The binder covered a mostly helical surface of a stress responsive protein from Clostridia. That surface included a largely nonpolar ridge, a stretch bearing positively charged lysines, and an adjoining hollow lined partly by strands.

Target sequence: MLYHNVMWKFCDAEGKTRDENIEIVRAGLTALPEKISEIKSLTFIKNEVVCDRNFDAMLTVVTENEDDLNAYKVHPEHQKVASYVKKVTSGRAAVDYYK

Starting minibinder sequence: QYHALIRFLRRIARDPGVPRSERRIARLVAMFLQRVEDSNSDEEIQEIAAETADLARRFFEGGDEEAFEELRDMFENGV

A model of the two together, with the target as the first chain:
Amino acid sequence: MLYHNVMWKFCDAEGKTRDENIEIVRAGLTALPEKISEIKSLTFIKNEVVCDRNFDAMLTVVTENEDDLNAYKVHPEHQKVASYVKKVTSGRAAVDYYK
Amino acid sequence: QYHALIRFLRRIARDPGVPRSERRIARLVAMFLQRVEDSNSDEEIQEIAAETADLARRFFEGGDEEAFEELRDMFENGV
Repeated sequence: MLYHNVMWKFCDAEGKTRDENIEIVRAGLTALPEKISEIKSLTFIKNEVVCDRNFDAMLTVVTENEDDLNAYKVHPEHQKVASYVKKVTSGRAAVDYYK
Repeated sequence: QYHALIRFLRRIARDPGVPRSERRIARLVAMFLQRVEDSNSDEEIQEIAAETADLARRFFEGGDEEAFEELRDMFENGV
């Protein structure tokens, strides 16, 4: 299966604190598996060790293959969440791999 | 509402004379707009679709490179 991993740095934005924005994004992302059938698994975790170099949170989405990852990315419900993520993050890193 | 644009973008996506990165974005945008057409999307999704369609016309019909970078952010650099 294809493992799509994304990490972000979050910021105060949209009239909300960094921590509030992490929770809004977590809630939005964790609601997607019931709406998007291509998602085999979705996990959202927050950084728990205070370190300047750490990102704030990580998403792992599992899909069958790259075609299903693209189907996830273009899904209207994903685009709604992604639109907010863009407004409240200042850094992004990603690693995609098969396992 | 987006049928003509979707057909145009699908033609772009299959044109070997168009750079690979632009063909990929054209394909992803066409897929997104098709799903919006096929569903009862809420107002927020409809607004995103309208913005996406505007950006697609600005780049693929008008050559606006900033519109292309915004489309890439939406479909390659997001979640």

The binder's second helix lay against the ridge, around the target's Val74 and Pro76. Its third helix met target Lys80, its fourth reached target Gln79 and Lys86, and its tail entered the hollow near target Trp8. Every structure and binding effect here, however plausible, was computed and not measured. Each mutant was compared with the parent, meaning the best design up to that point.

## Mutant 1: Arg24

Changing the binder's arginine 24 to glutamine was predicted to leave affinity about the same. Arg24, on the second helix, had hydrogen-bonded to target Asn70 while sitting near the like charge of target Lys73. Glutamine only grazed Asn70, so losing the bond and the repulsion may have evened out. The parent stayed.

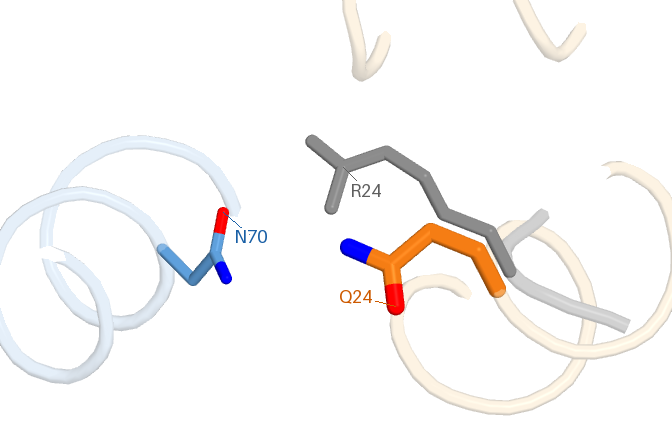
Arginine 24 to glutamine beside target Asn70, with the old side chain gray, the new one orange and target residues blue. In every panel, a dashed line is a polar contact in that particular model; the text follows the consensus of the predictions, so the two can differ.

## Mutant 2: Arg27

Mutating arginine 27 to phenylalanine, on the same helix, was predicted to destabilize the complex severely. The arginine had only brushed target Asn70, and the mutant could not be placed reliably on the target. A rigid, nonpolar ring may have suited this edge poorly, but the contacts offered no explanation. It was dropped.

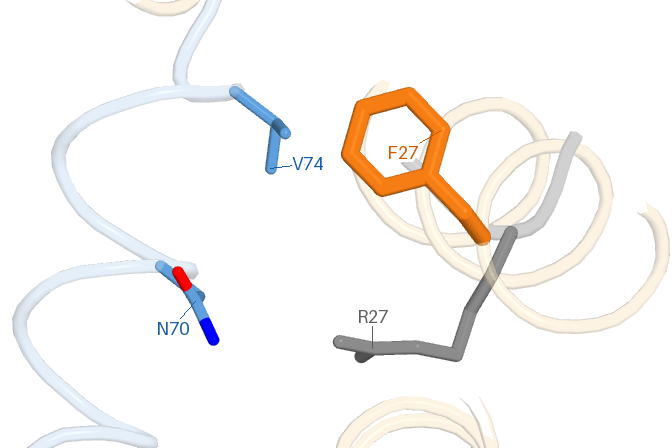
Arginine 27 to phenylalanine, with target Asn70 and Val74.

## Mutant 3: Arg27

With arginine 27 changed to lysine, expected affinity hardly moved. The faint touch on target Asn70 gave way to no lasting contact, suggesting that this position tolerated a flexible, charged side chain without contributing much. Arginine remained.

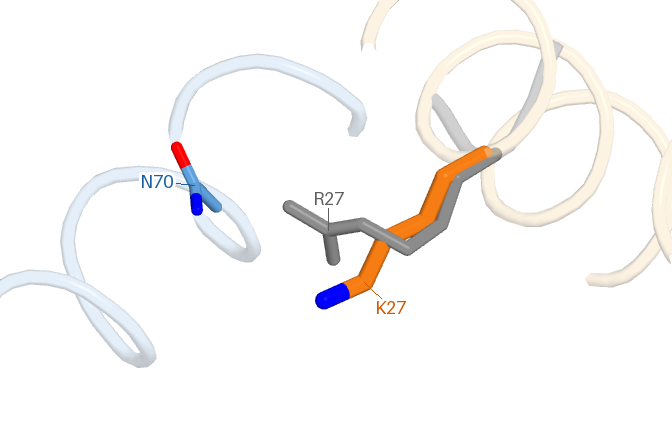
Arginine 27 to lysine, with target Asn70.

## Mutant 4: Arg24

Arginine 24 to lysine was predicted neither to stabilize nor to destabilize the complex. Lysine kept the charge but had no regular partner on the target. As with glutamine, the hydrogen bond to target Asn70 seemed dispensable, and the parent stood.

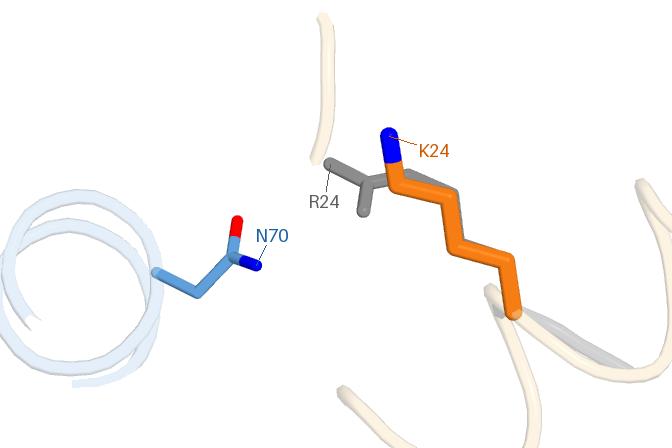
Arginine 24 to lysine, with target Asn70.

## Mutant 5: Leu28

Replacing leucine 28 with asparagine was expected to enhance affinity. From the second helix, leucine had rested against target Asn70 and Val74. Asparagine kept the Val74 contact and hydrogen-bonded to Asn70, probably a better match for that polar amide. Binder Arg24 and Asp42 also no longer sat close to the like charges of target Lys73 and Glu77, respectively, which may have helped. This mutant became the parent.

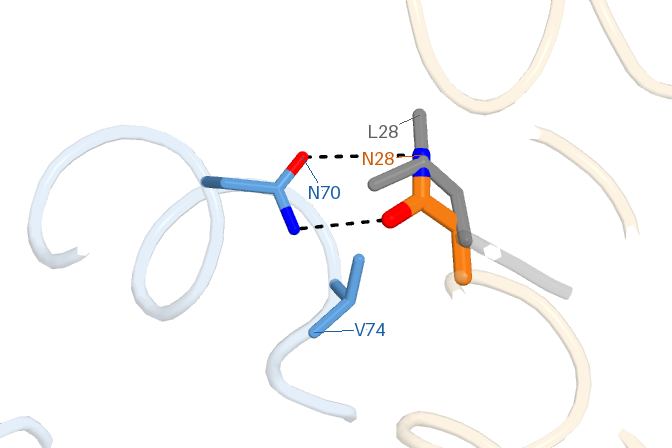
Leucine 28 to asparagine, with target Asn70 and Val74.

## Mutant 6: Val79

At the binder's C-terminus, valine 79 to tyrosine made little difference to predicted affinity. Valine had nestled among the target's Trp8, Leu29, His78, Ala82 and Val85, its backbone hydrogen-bonded to His4. Tyrosine lay against Ala82, Val85, Lys86 and Arg92, with backbone bonds to Tyr72 and His78 instead. The larger residue apparently traded one set of contacts for a comparable one, and was not kept.

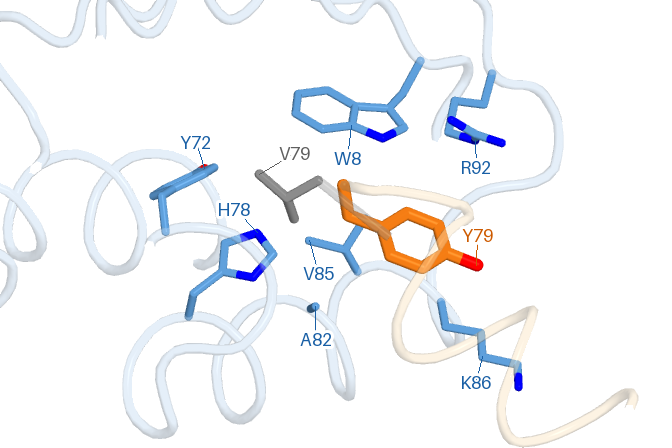
Valine 79 to tyrosine, with target Trp8, Tyr72, His78, Ala82, Val85, Lys86 and Arg92.

## Mutant 7: Asp42

Aspartate 42 to histidine was predicted to destabilize the complex. From the loop before the third helix, aspartate had leaned on target Lys80 and formed a salt bridge with it. Histidine, usually uncharged, made no persistent contact. The lost charge pairing was the likely cost, and aspartate stayed.

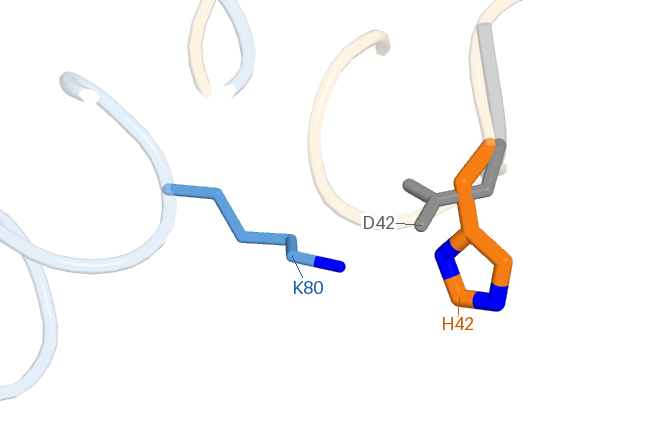
Aspartate 42 to histidine, with target Lys80.

## Mutant 8: Arg35

The mutation of arginine 35 to methionine was predicted to stabilize the complex. This second-helix arginine had formed a salt bridge with target Glu38 and a hydrogen bond with His75, while lying on His75 and Pro76. Methionine gave up the polar bonds and covered Val74, His75 and Pro76. Perhaps those bonds had not repaid the cost of holding a charge against a largely nonpolar ridge. The mutation was carried forward.

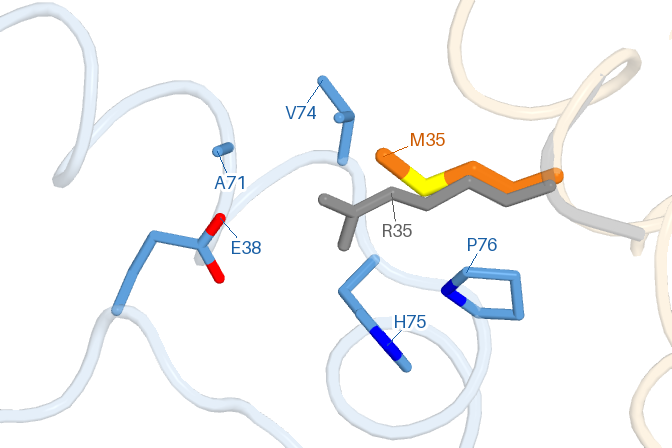
Arginine 35 to methionine, with target Glu38, Val74, His75 and Pro76.

## Mutant 9: Gly78

In the binder's tail, glycine 78 to serine had no clear effect on expected affinity. Both residues hydrogen-bonded to target Arg92 through the backbone, an interaction that needs no side chain. Glycine was retained.

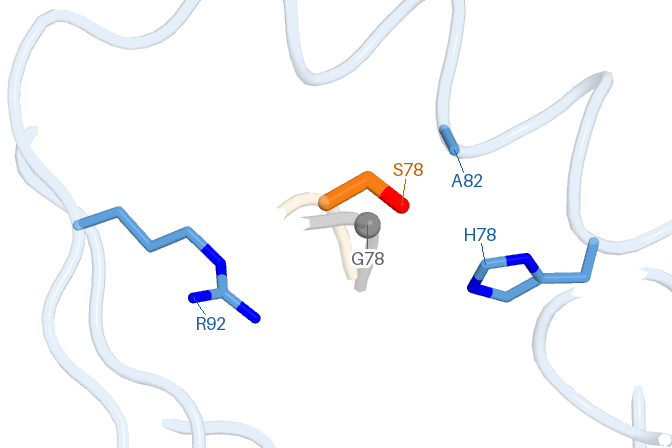
Glycine 78 to serine, with target His78, Ala82 and Arg92.

## Mutant 10: Met74

Reduced affinity was expected when the binder's methionine 74 was changed to phenylalanine. This fourth-helix position kept its backbone hydrogen bond to target Gln79, and the ring added packing there. However, binder Glu70 lost its salt bridge to target Lys86, and binder Asp42 stopped resting on target Lys80. The stiffer side chain may have shifted the binder, and it was rejected.

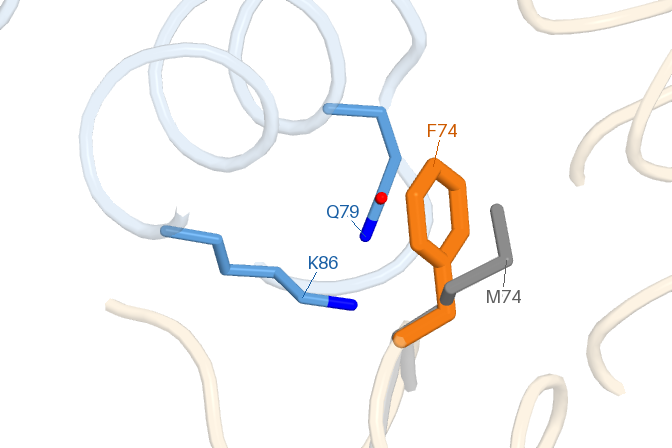
Methionine 74 to phenylalanine, with target Gln79 and Lys86.

## Mutant 11: Phe32

Phenylalanine 32 to isoleucine was predicted to destabilize the complex greatly. From the second helix, the ring had spanned target Val74, Pro76 and Gln79, whereas isoleucine reached only Val74. Binder Ile48 and Met74 now touched Gln79, but binder Met35 left Val74, Asp42 lost its packing on target Lys80, and Glu70 lost its bridge to target Lys86. The broad ring seemed to seat the whole interface, and it stayed.

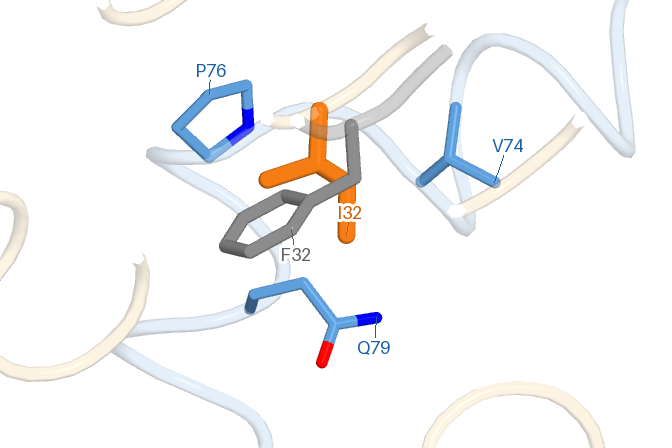
Phenylalanine 32 to isoleucine, with target Val74, Pro76 and Gln79.

## Mutant 12: Val79

Shortening the binder's valine 79 to alanine was expected to enhance affinity. In this parent, valine had contacted target Trp8, His78, Ala82 and Val85, with backbone hydrogen bonds to His4 and His78. Alanine packed against Trp8 alone, but kept those bonds and added one to Tyr72. A small side chain probably let the chain end settle where it could reach all these partners, whereas tyrosine had reached Tyr72 but lost His4. This became the new parent.

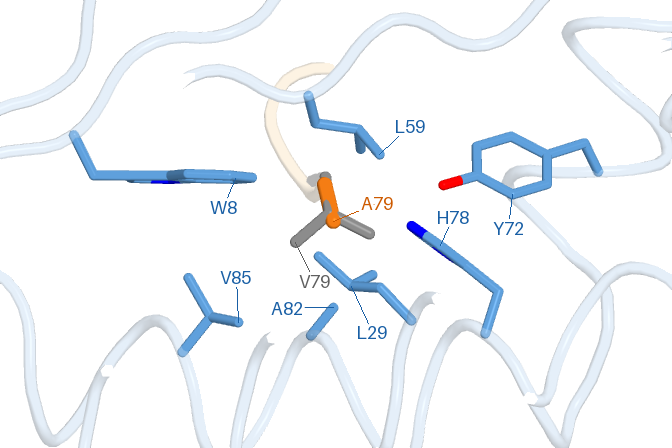
Valine 79 to alanine, with target Trp8, Leu29, Tyr72, His78, Ala82 and Val85.

## Mutant 13: Ile45

On the third helix, isoleucine 45 to valine left the predicted stability of the complex essentially unchanged. Valine still met target Pro76 and Lys80 but fell short of Glu77, a contact that apparently mattered little. Isoleucine was kept.

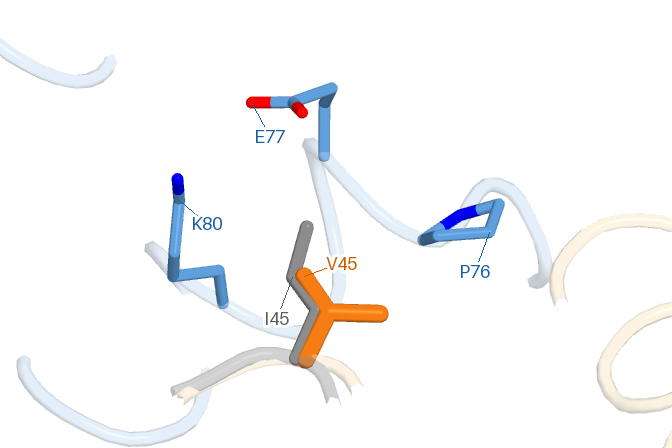
Isoleucine 45 to valine, with target Pro76, Glu77 and Lys80.

## Mutant 14: Asn77

Asparagine 77 to isoleucine, ending the binder's fourth helix, was expected neither to enhance nor to reduce affinity. The backbone bond to target Arg92 survived, joined by packing on Arg92 and a backbone bond to target Lys73. Binder Met35, meanwhile, slipped off target Val74. These changes may have offset each other, and the parent stayed.

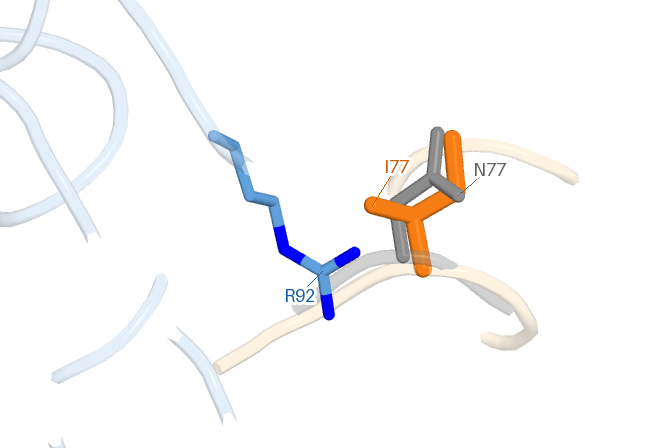
Asparagine 77 to isoleucine, with target Arg92.

## Mutant 15: Met35

Trimming methionine 35 to alanine gave much the same predicted affinity. Alanine touched target Pro76 but no longer Val74 or His75. This suggested that the earlier gain here had come more from removing arginine than from methionine's packing. Methionine remained.

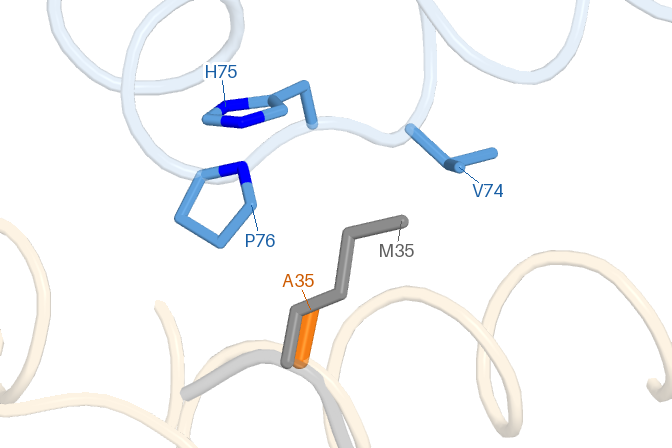
Methionine 35 to alanine, with target Val74, His75 and Pro76.

## Mutant 16: Glu44

The complex was predicted to be about as stable after glutamate 44 was changed to aspartate. Both acidic residues lay against target Lys80 from the third helix, so side-chain length seemed unimportant. The mutation was not adopted.

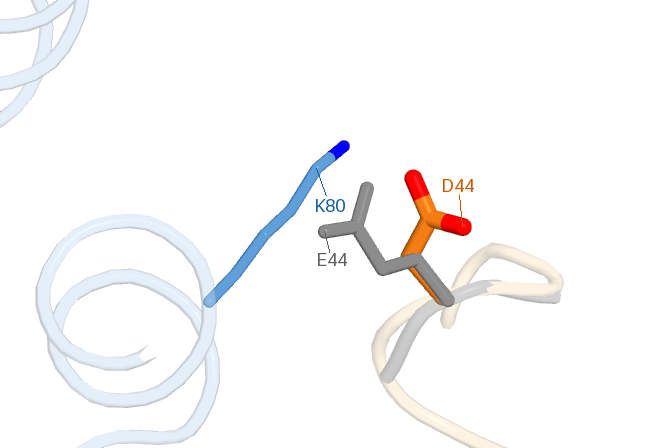
Glutamate 44 to aspartate, with target Lys80.

## Mutant 17: Gly78

Glycine 78 to serine, now beside the binder's Ala79, again left expected affinity about level. The backbone bond to target Arg92 persisted and the hydroxyl found no lasting target partner, so the parent stood.

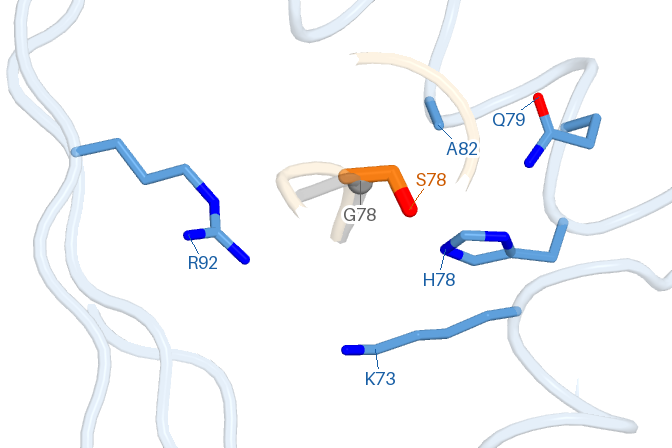
Glycine 78 to serine, with target Lys73, His78, Gln79, Ala82 and Arg92.

## The best design and its lessons

The best design carried leucine 28 to asparagine, arginine 35 to methionine and valine 79 to alanine. Its interface was modelled with confidence, and its predicted affinity was far better than that of the start.

Final sequence: QYHALIRFLRRIARDPGVPRSERRIARNVAMFLQMVEDSNSDEEIQEIAAETADLARRFFEGGDEEAFEELRDMFENGA

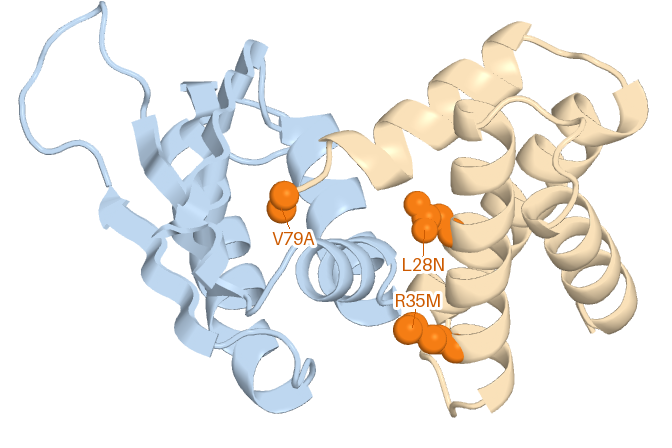
The whole final complex, with the target pale blue, the binder pale orange and side chains that differ from the start as orange spheres.

On the target's Val74 and Pro76 ridge, the predictions favored phenylalanine at binder position 32, with an uncharged methionine or alanine at 35. Beside the ridge, they preferred asparagine at 28, able to hydrogen-bond to target Asn70. Target Lys80 was best served by an acidic residue at binder position 42, and the best design also paired binder Glu70 and Asp73 with target Lys86. In the hollow, the predictions favored a small residue at binder position 79, with the tail's backbone bonding to target His4, Tyr72, His78 and Arg92.

Binder positions 24, 44, 45, 77 and 78 tolerated the substitutions tried. The predictions argued against phenylalanine at binder positions 27 and 74, arginine at 35, histidine at 42 and, especially, giving up the ring at 32 for isoleucine.